The surface that this antibody Fv covered on its target, a bacterial DUF5615 domain-containing protein, was built from helices, loops and short stretches of strand. It mixed charged side chains with hydrophobic ones. All structures and binding effects described here were predicted, and none was measured.

Target sequence: MKFLADMPISPKTVMHLRSLGHDVYRISEKGLYRAKDHDIVEIAVIENRVILTMDLDFAAIIAISHMAIPSTVIFRVMDESYENINALLENILPRVGNDLLNGAIVIIEDDRFRIRKLPI

Starting design: VH: QVQLVQSGAEVKETGESLNISCKVSGNNFAKHWISWVRQMPGNGLEWMGRILAVINYINYRPSFQGHVTISADKSTSTAYLQWRSLKASDTAMYYCAREESLPVTGNRTIRTIDIWGQGTMVTVSS VL: EIVMTQSPLTLPVTPGAPASISCRSSQSLLSDVGDTYLDWYLQKPGQSPQLLIYLASNRASGVPDRFSGSGSGTDFTLKISRVEAEDVGVYYCMQSLELPDFGQGTRLEIK

This is the structural model for those sequences.
Amino acid sequence: MKFLADMPISPKTVMHLRSLGHDVYRISEKGLYRAKDHDIVEIAVIENRVILTMDLDFAAIIAISHMAIPSTVIFRVMDESYENINALLENILPRVGNDLLNGAIVIIEDDRFRIRKLPI
Amino acid sequence: QVQLVQSGAEVKETGESLNISCKVSGNNFAKHWISWVRQMPGNGLEWMGRILAVINYINYRPSFQGHVTISADKSTSTAYLQWRSLKASDTAMYYCAREESLPVTGNRTIRTIDIWGQGTMVTVSS
Amino acid sequence: EIVMTQSPLTLPVTPGAPASISCRSSQSLLSDVGDTYLDWYLQKPGQSPQLLIYLASNRASGVPDRFSGSGSGTDFTLKISRVEAEDVGVYYCMQSLELPDFGQGTRLEIK
Repeated sequence: MKFLADMPISPKTVMHLRSLGHDVYRISEKGLYRAKDHDIVEIAVIENRVILTMDLDFAAIIAISHMAIPSTVIFRVMDESYENINALLENILPRVGNDLLNGAIVIIEDDRFRIRKLPI
Repeated sequence: QVQLVQSGAEVKETGESLNISCKVSGNNFAKHWISWVRQMPGNGLEWMGRILAVINYINYRPSFQGHVTISADKSTSTAYLQWRSLKASDTAMYYCAREESLPVTGNRTIRTIDIWGQGTMVTVSS
Repeated sequence: EIVMTQSPLTLPVTPGAPASISCRSSQSLLSDVGDTYLDWYLQKPGQSPQLLIYLASNRASGVPDRFSGSGSGTDFTLKISRVEAEDVGVYYCMQSLELPDFGQGTRLEIK
């Protein structure tokens, strides 16, 4: 699966996802470190990538614009360490993969995850 | 097959304006980075700046900021490099180039500059 | 801005002999996610540049396997195992970790 990681996502999470066979890069690469959230959304659409972020603003941008993509995974957890994020991704990605391919926002919390099909 | 076709050679005088173009044939002009590269006579390559047309996102090398303008027209799949007032030191070959997604290990791709235009020679006399 | 320094600036070679071109960056080209953003280009006489090697060691499509790239961090090498007449031109390294910077070029000549 193809992902685009926002700046709050650790480089170690990107490397972990790559070790699992995913095509992932972080916004810090390729001179995009100054891109705004709506620019990141458009780039993710163009490149057919799922956004990884901790920022609910991505959901708001996608909802307001009635977009069917990009799919977005949003972490809203107490422990934001890459060890915890990586463990959550390993557990949850196999369970939501089809939803992310078809257009969804997945919100991951400490004790659950929620799926909203796009557009919303 | 992607091709970058640049506008023809220019002979200009100091102080004149100039707009040179880079037309991209093939798919997906707006979602690929287009760079401009200068090569002064007898010298090496010098990256000037780039544009991602879909979001009108432009980066300039600081030394070129304010001296040239990079733009694009999505409807014609054309990138532009513009001067308001040419200097004799602007005499050079100018290339446009496009980033392509190339394979790397781990079932992923990386973007790098791969496809180049034929160049536009600009000669500025005083 | 990353300063890219090539050596030698001119490299005369006998046909069939190996050639080696060095490129040094003023800072590491290793990204925080483990990619090394160093590319090599060849500009043959009268032609536009062409990509040879990307991410330090990957050969671009159609590039003969006599070309190889190696190195990491700040030190990189392009090797040609057996130089052919068609290899004449100027070789450039380029960093793309940030906004791109080219090296000054290495002119490969047949002697």

Numbering runs sequentially along each chain. Binder residues are marked VH or VL, and all others belong to the target. At the outset, CDR-H1 and CDR-H2 faced the loop around Leu32 and the helix bearing Ile43 and Ile46. CDR-L1 lay against Pro11, Val14 and Arg18, while CDR-H3 reached Arg18, Asp23 and Lys30. Each step made one replacement in the incumbent, the best design so far, and was compared with it.

## Step 1: VH K31W

With VH K31W, computed binding went down sharply. VH Lys31, in CDR-H1, had rested against Ile46, an arrangement that suits the hydrocarbon stem of a lysine. The tryptophan variant could not be placed reliably on the target, so its contacts were unknown. A rigid indole may have been too bulky here.

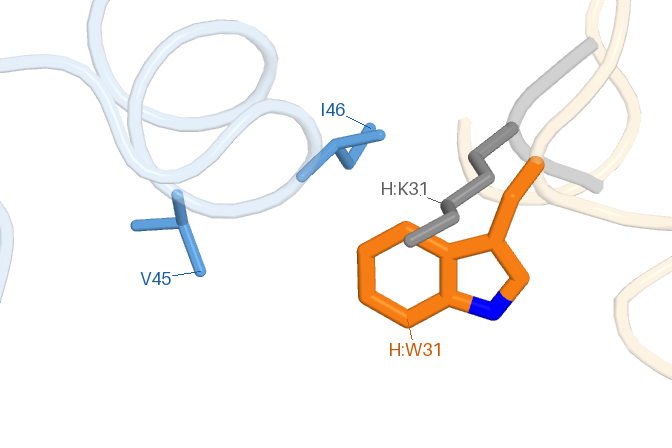
VH K31W beside target Val45 and Ile46, with the old side chain in gray, the new one in orange and target residues in blue. Only one of the repeated predictions is pictured each time, with dashes for its possible hydrogen bonds; the text follows the consensus of the predictions, so the two can differ.

## Step 2: VL Y37E

VL Y37E underperformed in silico. In CDR-L1, VL Tyr37 had hydrogen-bonded to Glu29 and leaned on Lys30, whereas the glutamate kept no lasting contact. Other contacts rearranged, with both gains and losses. A carboxylate normally cannot donate a hydrogen bond and would repel Glu29, which probably explained the decline.

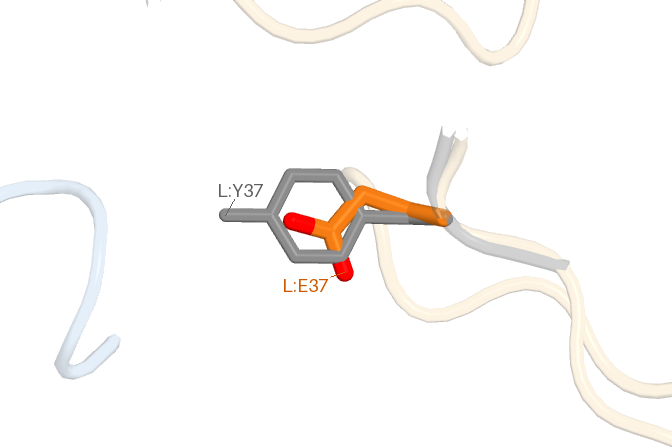
VL Y37E, with the old binder laid onto the new pose and no target residue near enough to draw.

## Step 3: VL D35K

The modelled interaction became much weaker after VL D35K. VL Asp35, also in CDR-L1, had formed a salt bridge with Arg18 while lying near the like-charged Glu29. The lysine variant gave no trustworthy pose. Reversing the charge presumably cost more at Arg18 than it could recover at Glu29.

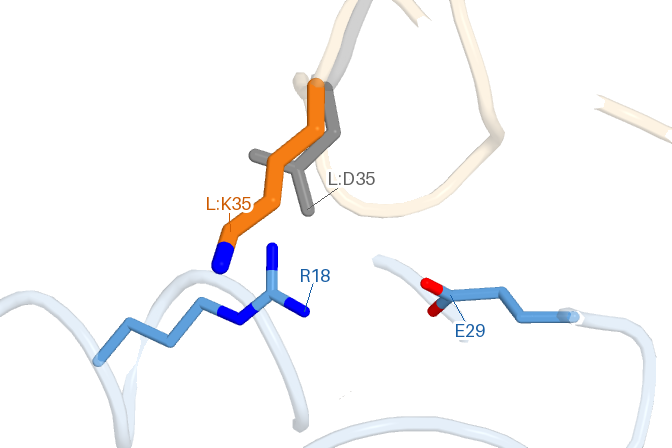
VL D35K near target Arg18 and Glu29, with the variant laid onto the earlier pose.

## Step 4: VH R108K

The VH R108K variant was predicted to bind more weakly. VH Arg108, in CDR-H3, had lain against Asp23 and Arg18, despite sharing the latter's charge. Lysine held neither contact, and the pose shifted, breaking the salt bridge between VH Arg111 and Glu47. Since the charge was unchanged, arginine's reach and flat guanidinium group were probably what mattered.

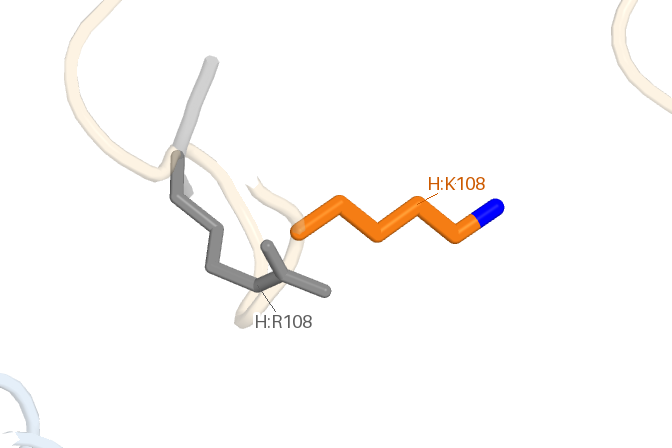
VH R108K, with the old binder superposed on the new pose and no target residue within drawing distance.

## Step 5: VL D32W

VL D32W was computed to be highly unfavorable. VL Asp32, in CDR-L1, had touched Pro11 and formed a salt bridge with Arg26. No dependable complex emerged with tryptophan. The replacement removed a charge and added considerable bulk, and either could have been responsible.

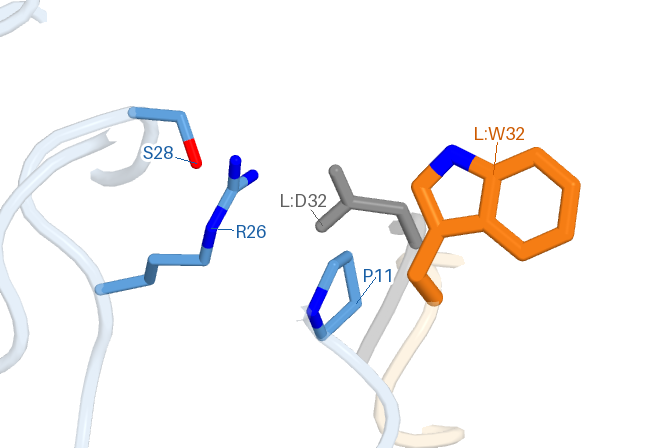
VL D32W near target Pro11, Arg26 and Ser28, with the variant laid onto the earlier pose.

## Step 6: VH G106L

Computed binding fell steeply with VH G106L. VH Gly106, in CDR-H3, had only grazed Gly21, and the variant's position on the target was uncertain. So slight a contact did not explain the loss. Glycine permits backbone angles that leucine disfavors, so the loop's shape may have depended on it.

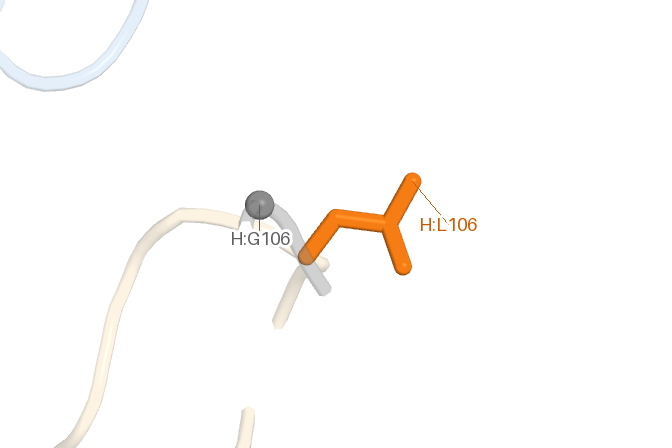
VH G106L, with no target residue close enough to be drawn.

## Step 7: VH N59D

VH N59D underperformed by a wide margin in silico. VH Asn59, in CDR-H2, had just brushed Gly31, and the aspartate variant found no convincing pose. The two side chains are almost the same size, which suggested that a negative charge, or the loss of a hydrogen-bond donor, was poorly tolerated beside this target loop.

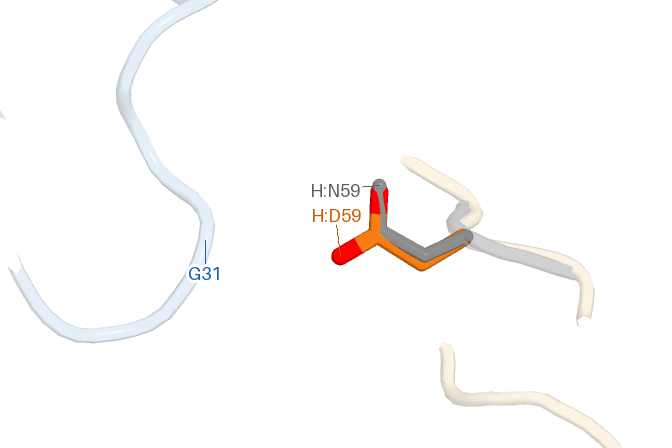
VH N59D near target Gly31, with the variant placed on the earlier pose.

## Step 8: VH R111D

With VH R111D, computed binding went up. VH Arg111, in CDR-H3, had formed a salt bridge with Glu47 and a backbone hydrogen bond to Lys30. The aspartate instead lay against Lys30 and paired with its charge, although Glu47 remained close. Elsewhere, VH Tyr57 gained a hydrogen bond to the backbone of Arg34, while VH Arg50 lost one to the backbone of Lys30.

With both charges on offer, Lys30 appeared to be the more useful partner. This variant became the incumbent.

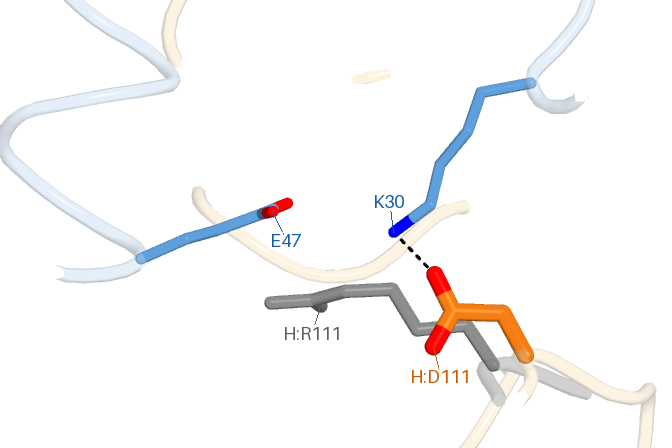
VH R111D with target Lys30 and Glu47.

## Step 9: VH A30L

VH A30L was predicted to bind more tightly. VH Ala30, in CDR-H1, had made no persistent contact, but the longer leucine reached Ile46, a natural hydrophobic partner. VH Trp33 also gained a hydrogen bond to the backbone of Lys30 and a contact with Gly31, and VH Leu52 met Leu32. The benefit may have come from this wider settling as well as from the leucine itself. The replacement was carried forward.

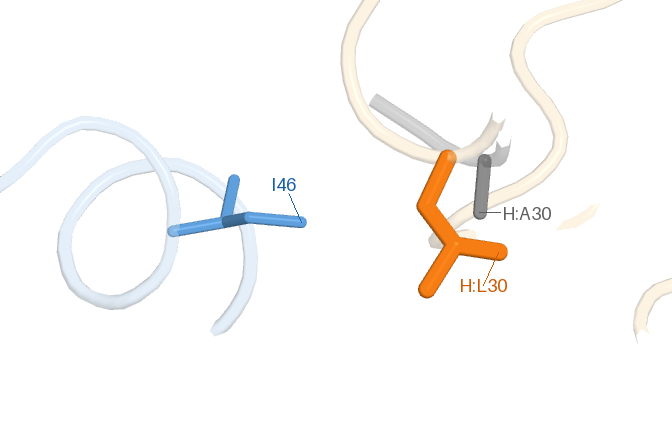
VH A30L beside target Ile46.

## Step 10: VH N59Y

The modelled interaction got weaker with VH N59Y. Where VH Asn59 had hardly reached Gly31, tyrosine hydrogen-bonded to that residue's backbone, and VH Tyr57 picked up a contact with Asp39. These gains did not account for the decline. The large ring may have been awkward to accommodate, a reminder that an extra hydrogen bond need not improve a design.

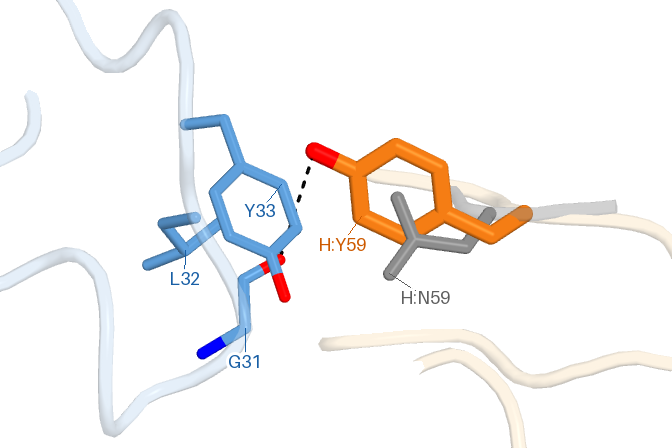
VH N59Y beside target Gly31, Leu32 and Tyr33.

## Step 11: VL D35Y

VL D35Y was computed to be strongly unfavorable. The tyrosine lay against Arg18 but could not reproduce the salt bridge of VL Asp35, and the bridge between VL Asp32 and Arg26 disappeared too. Both lysine and tyrosine had now fared poorly here, suggesting that a compact, negative side chain suited Arg18.

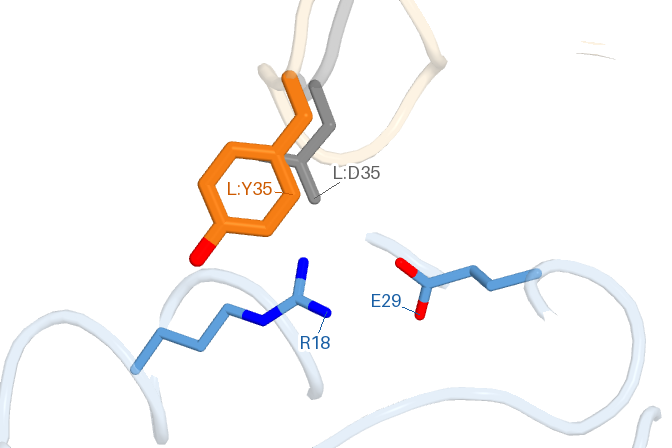
VL D35Y with target Arg18 and Glu29.

## Step 12: VH H32Y

The VH H32Y variant outperformed the incumbent in silico and took its place. Neither histidine nor tyrosine at this CDR-H1 position touched the target consistently. The new contact arose in CDR-H3, where the backbone of VH Thr109 hydrogen-bonded to Asp23. The effect was probably indirect, perhaps through the way the loops supported one another.

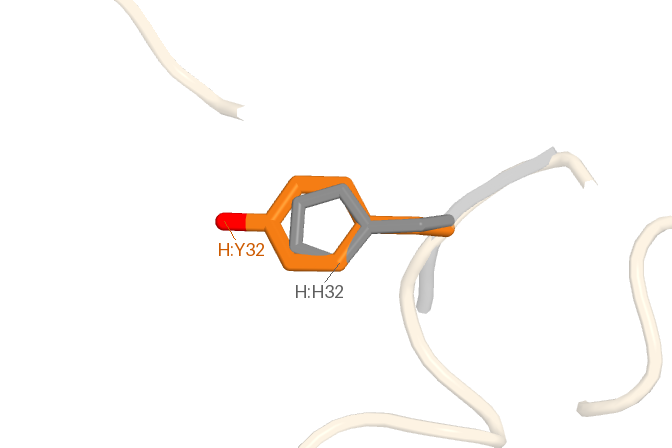
VH H32Y, with no target residue lying close enough to show.

## Step 13: VH L52Y

Computed binding went down after VH L52Y. VH Leu52, in CDR-H2, had nestled against Leu32 and Ile43. Tyrosine kept those contacts and added a hydrogen bond to Glu47, but VH Trp33 lost touch with Gly31 and VH Thr109 lost its bond to Asp23. The larger ring seemed to disturb the surrounding fit by more than its hydrogen bond was worth.

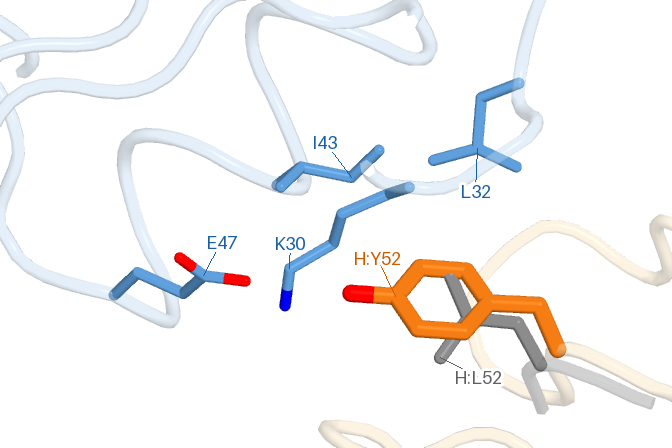
VH L52Y among target Lys30, Leu32, Ile43 and Glu47.

## Step 14: VH Y57W

The VH Y57W variant was predicted to bind far more weakly. VH Tyr57, in CDR-H2, had lain along Leu32 and Arg34 and hydrogen-bonded to the backbone of Tyr33 and Arg34. Tryptophan covered the same area and reached Ala35, but made none of those bonds, and VH Trp33 slipped away from Gly31. Extra aromatic surface apparently could not substitute for a well-placed hydroxyl.

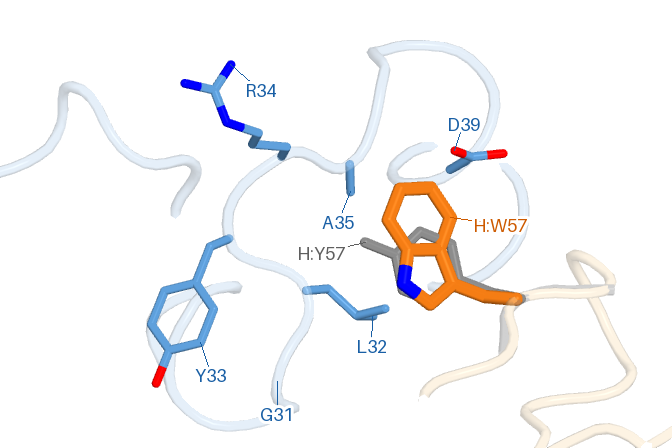
VH Y57W beside target Leu32, Tyr33, Arg34 and Ala35.

## Step 15: VH N59T

VH N59T left computed binding essentially unchanged, and the incumbent stayed. Threonine gave up the faint contact with Gly31. The VH Trp33 contact with Gly31 and the VH Thr109 bond to Asp23 also lapsed, so neither looked decisive alone. Set beside aspartate and tyrosine, threonine suggested that this position tolerated small, neutral, polar residues.

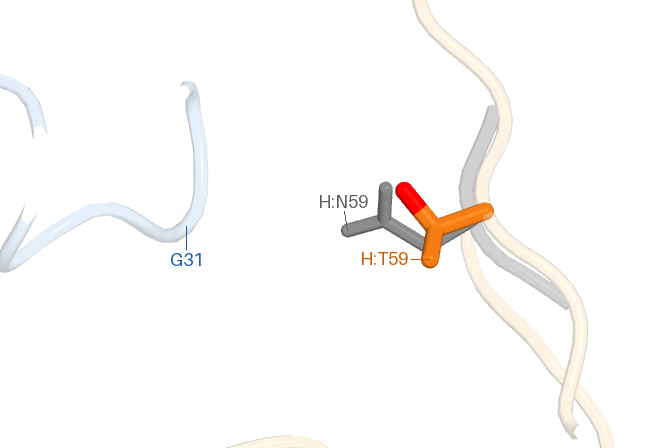
VH N59T near target Gly31.

## Step 16: VH I55V

In silico, VH I55V performed about as well as the incumbent and was not adopted. Like VH Ile55, the valine sat in CDR-H2 against Asp39, Glu42 and Ile43, and VH Tyr57 gained a contact with Ala35. Both side chains are branched and hydrophobic, and isoleucine's extra carbon seemed to contribute little.

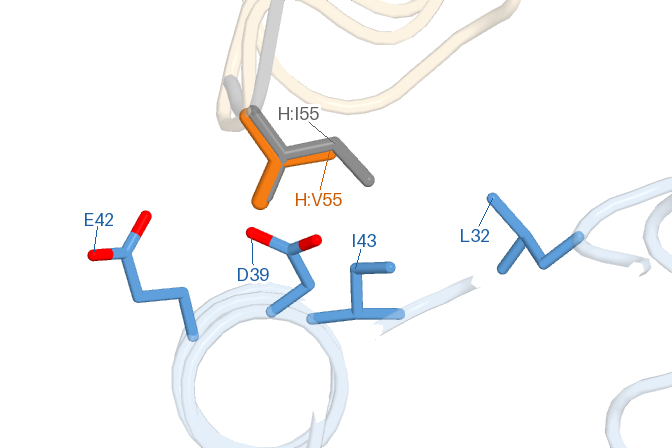
VH I55V with target Leu32, Asp39, Glu42 and Ile43.

## The resulting design

The best design combined VH R111D, VH A30L and VH H32Y. It was predicted to bind far more tightly than the starting Fv, and its interface was modelled with confidence.

Final design: VH: QVQLVQSGAEVKETGESLNISCKVSGNNFLKYWISWVRQMPGNGLEWMGRILAVINYINYRPSFQGHVTISADKSTSTAYLQWRSLKASDTAMYYCAREESLPVTGNRTIDTIDIWGQGTMVTVSS VL: EIVMTQSPLTLPVTPGAPASISCRSSQSLLSDVGDTYLDWYLQKPGQSPQLLIYLASNRASGVPDRFSGSGSGTDFTLKISRVEAEDVGVYYCMQSLELPDFGQGTRLEIK

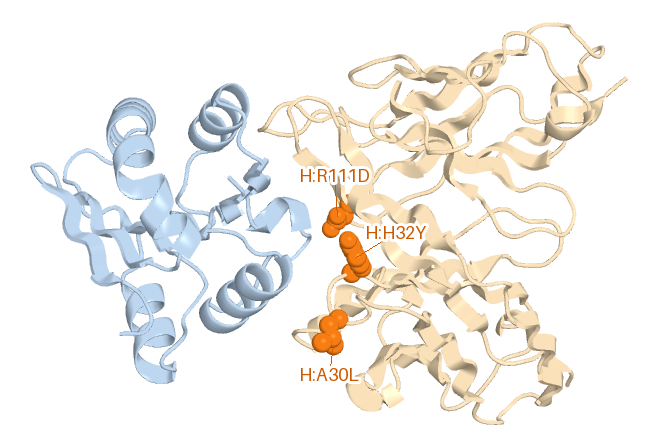
The final complex, with the target in pale blue, the binder in pale orange and the side chains that differ from the start as orange spheres.

## What this target wanted from a binder

Around the central loop of the target, the predictions favored an aspartate at VH 111 to pair with Lys30, and a tyrosine at VH 57 to bond with the backbone of Tyr33 and Arg34. VH Trp33 also held this loop, though it was never varied. Over Leu32, Ile43 and Ile46, they favored moderate aliphatic side chains: leucine at VH 52, isoleucine or valine at VH 55, and leucine at VH 30. VH Leu30 was not among the main contacts of the final model, so its benefit, like that of VH Tyr32, may have been partly indirect.

Toward Arg18, Asp23 and Glu29, the predictions favored keeping the negative charge of VL Asp35, the guanidinium of VH Arg108 and the hydrogen-bond donor of VL Tyr37. They also favored retaining VL Asp32 beside Pro11, although its salt bridge to Arg26 was absent from the final model.

The changes to avoid, by the same predictions, were tryptophan at VH 31, VH 57 or VL 32, tyrosine at VH 52, leucine in place of VH Gly106, and an acidic or bulky residue at VH 59. Every large aromatic placed at an existing contact lowered computed binding, even when it added a hydrogen bond.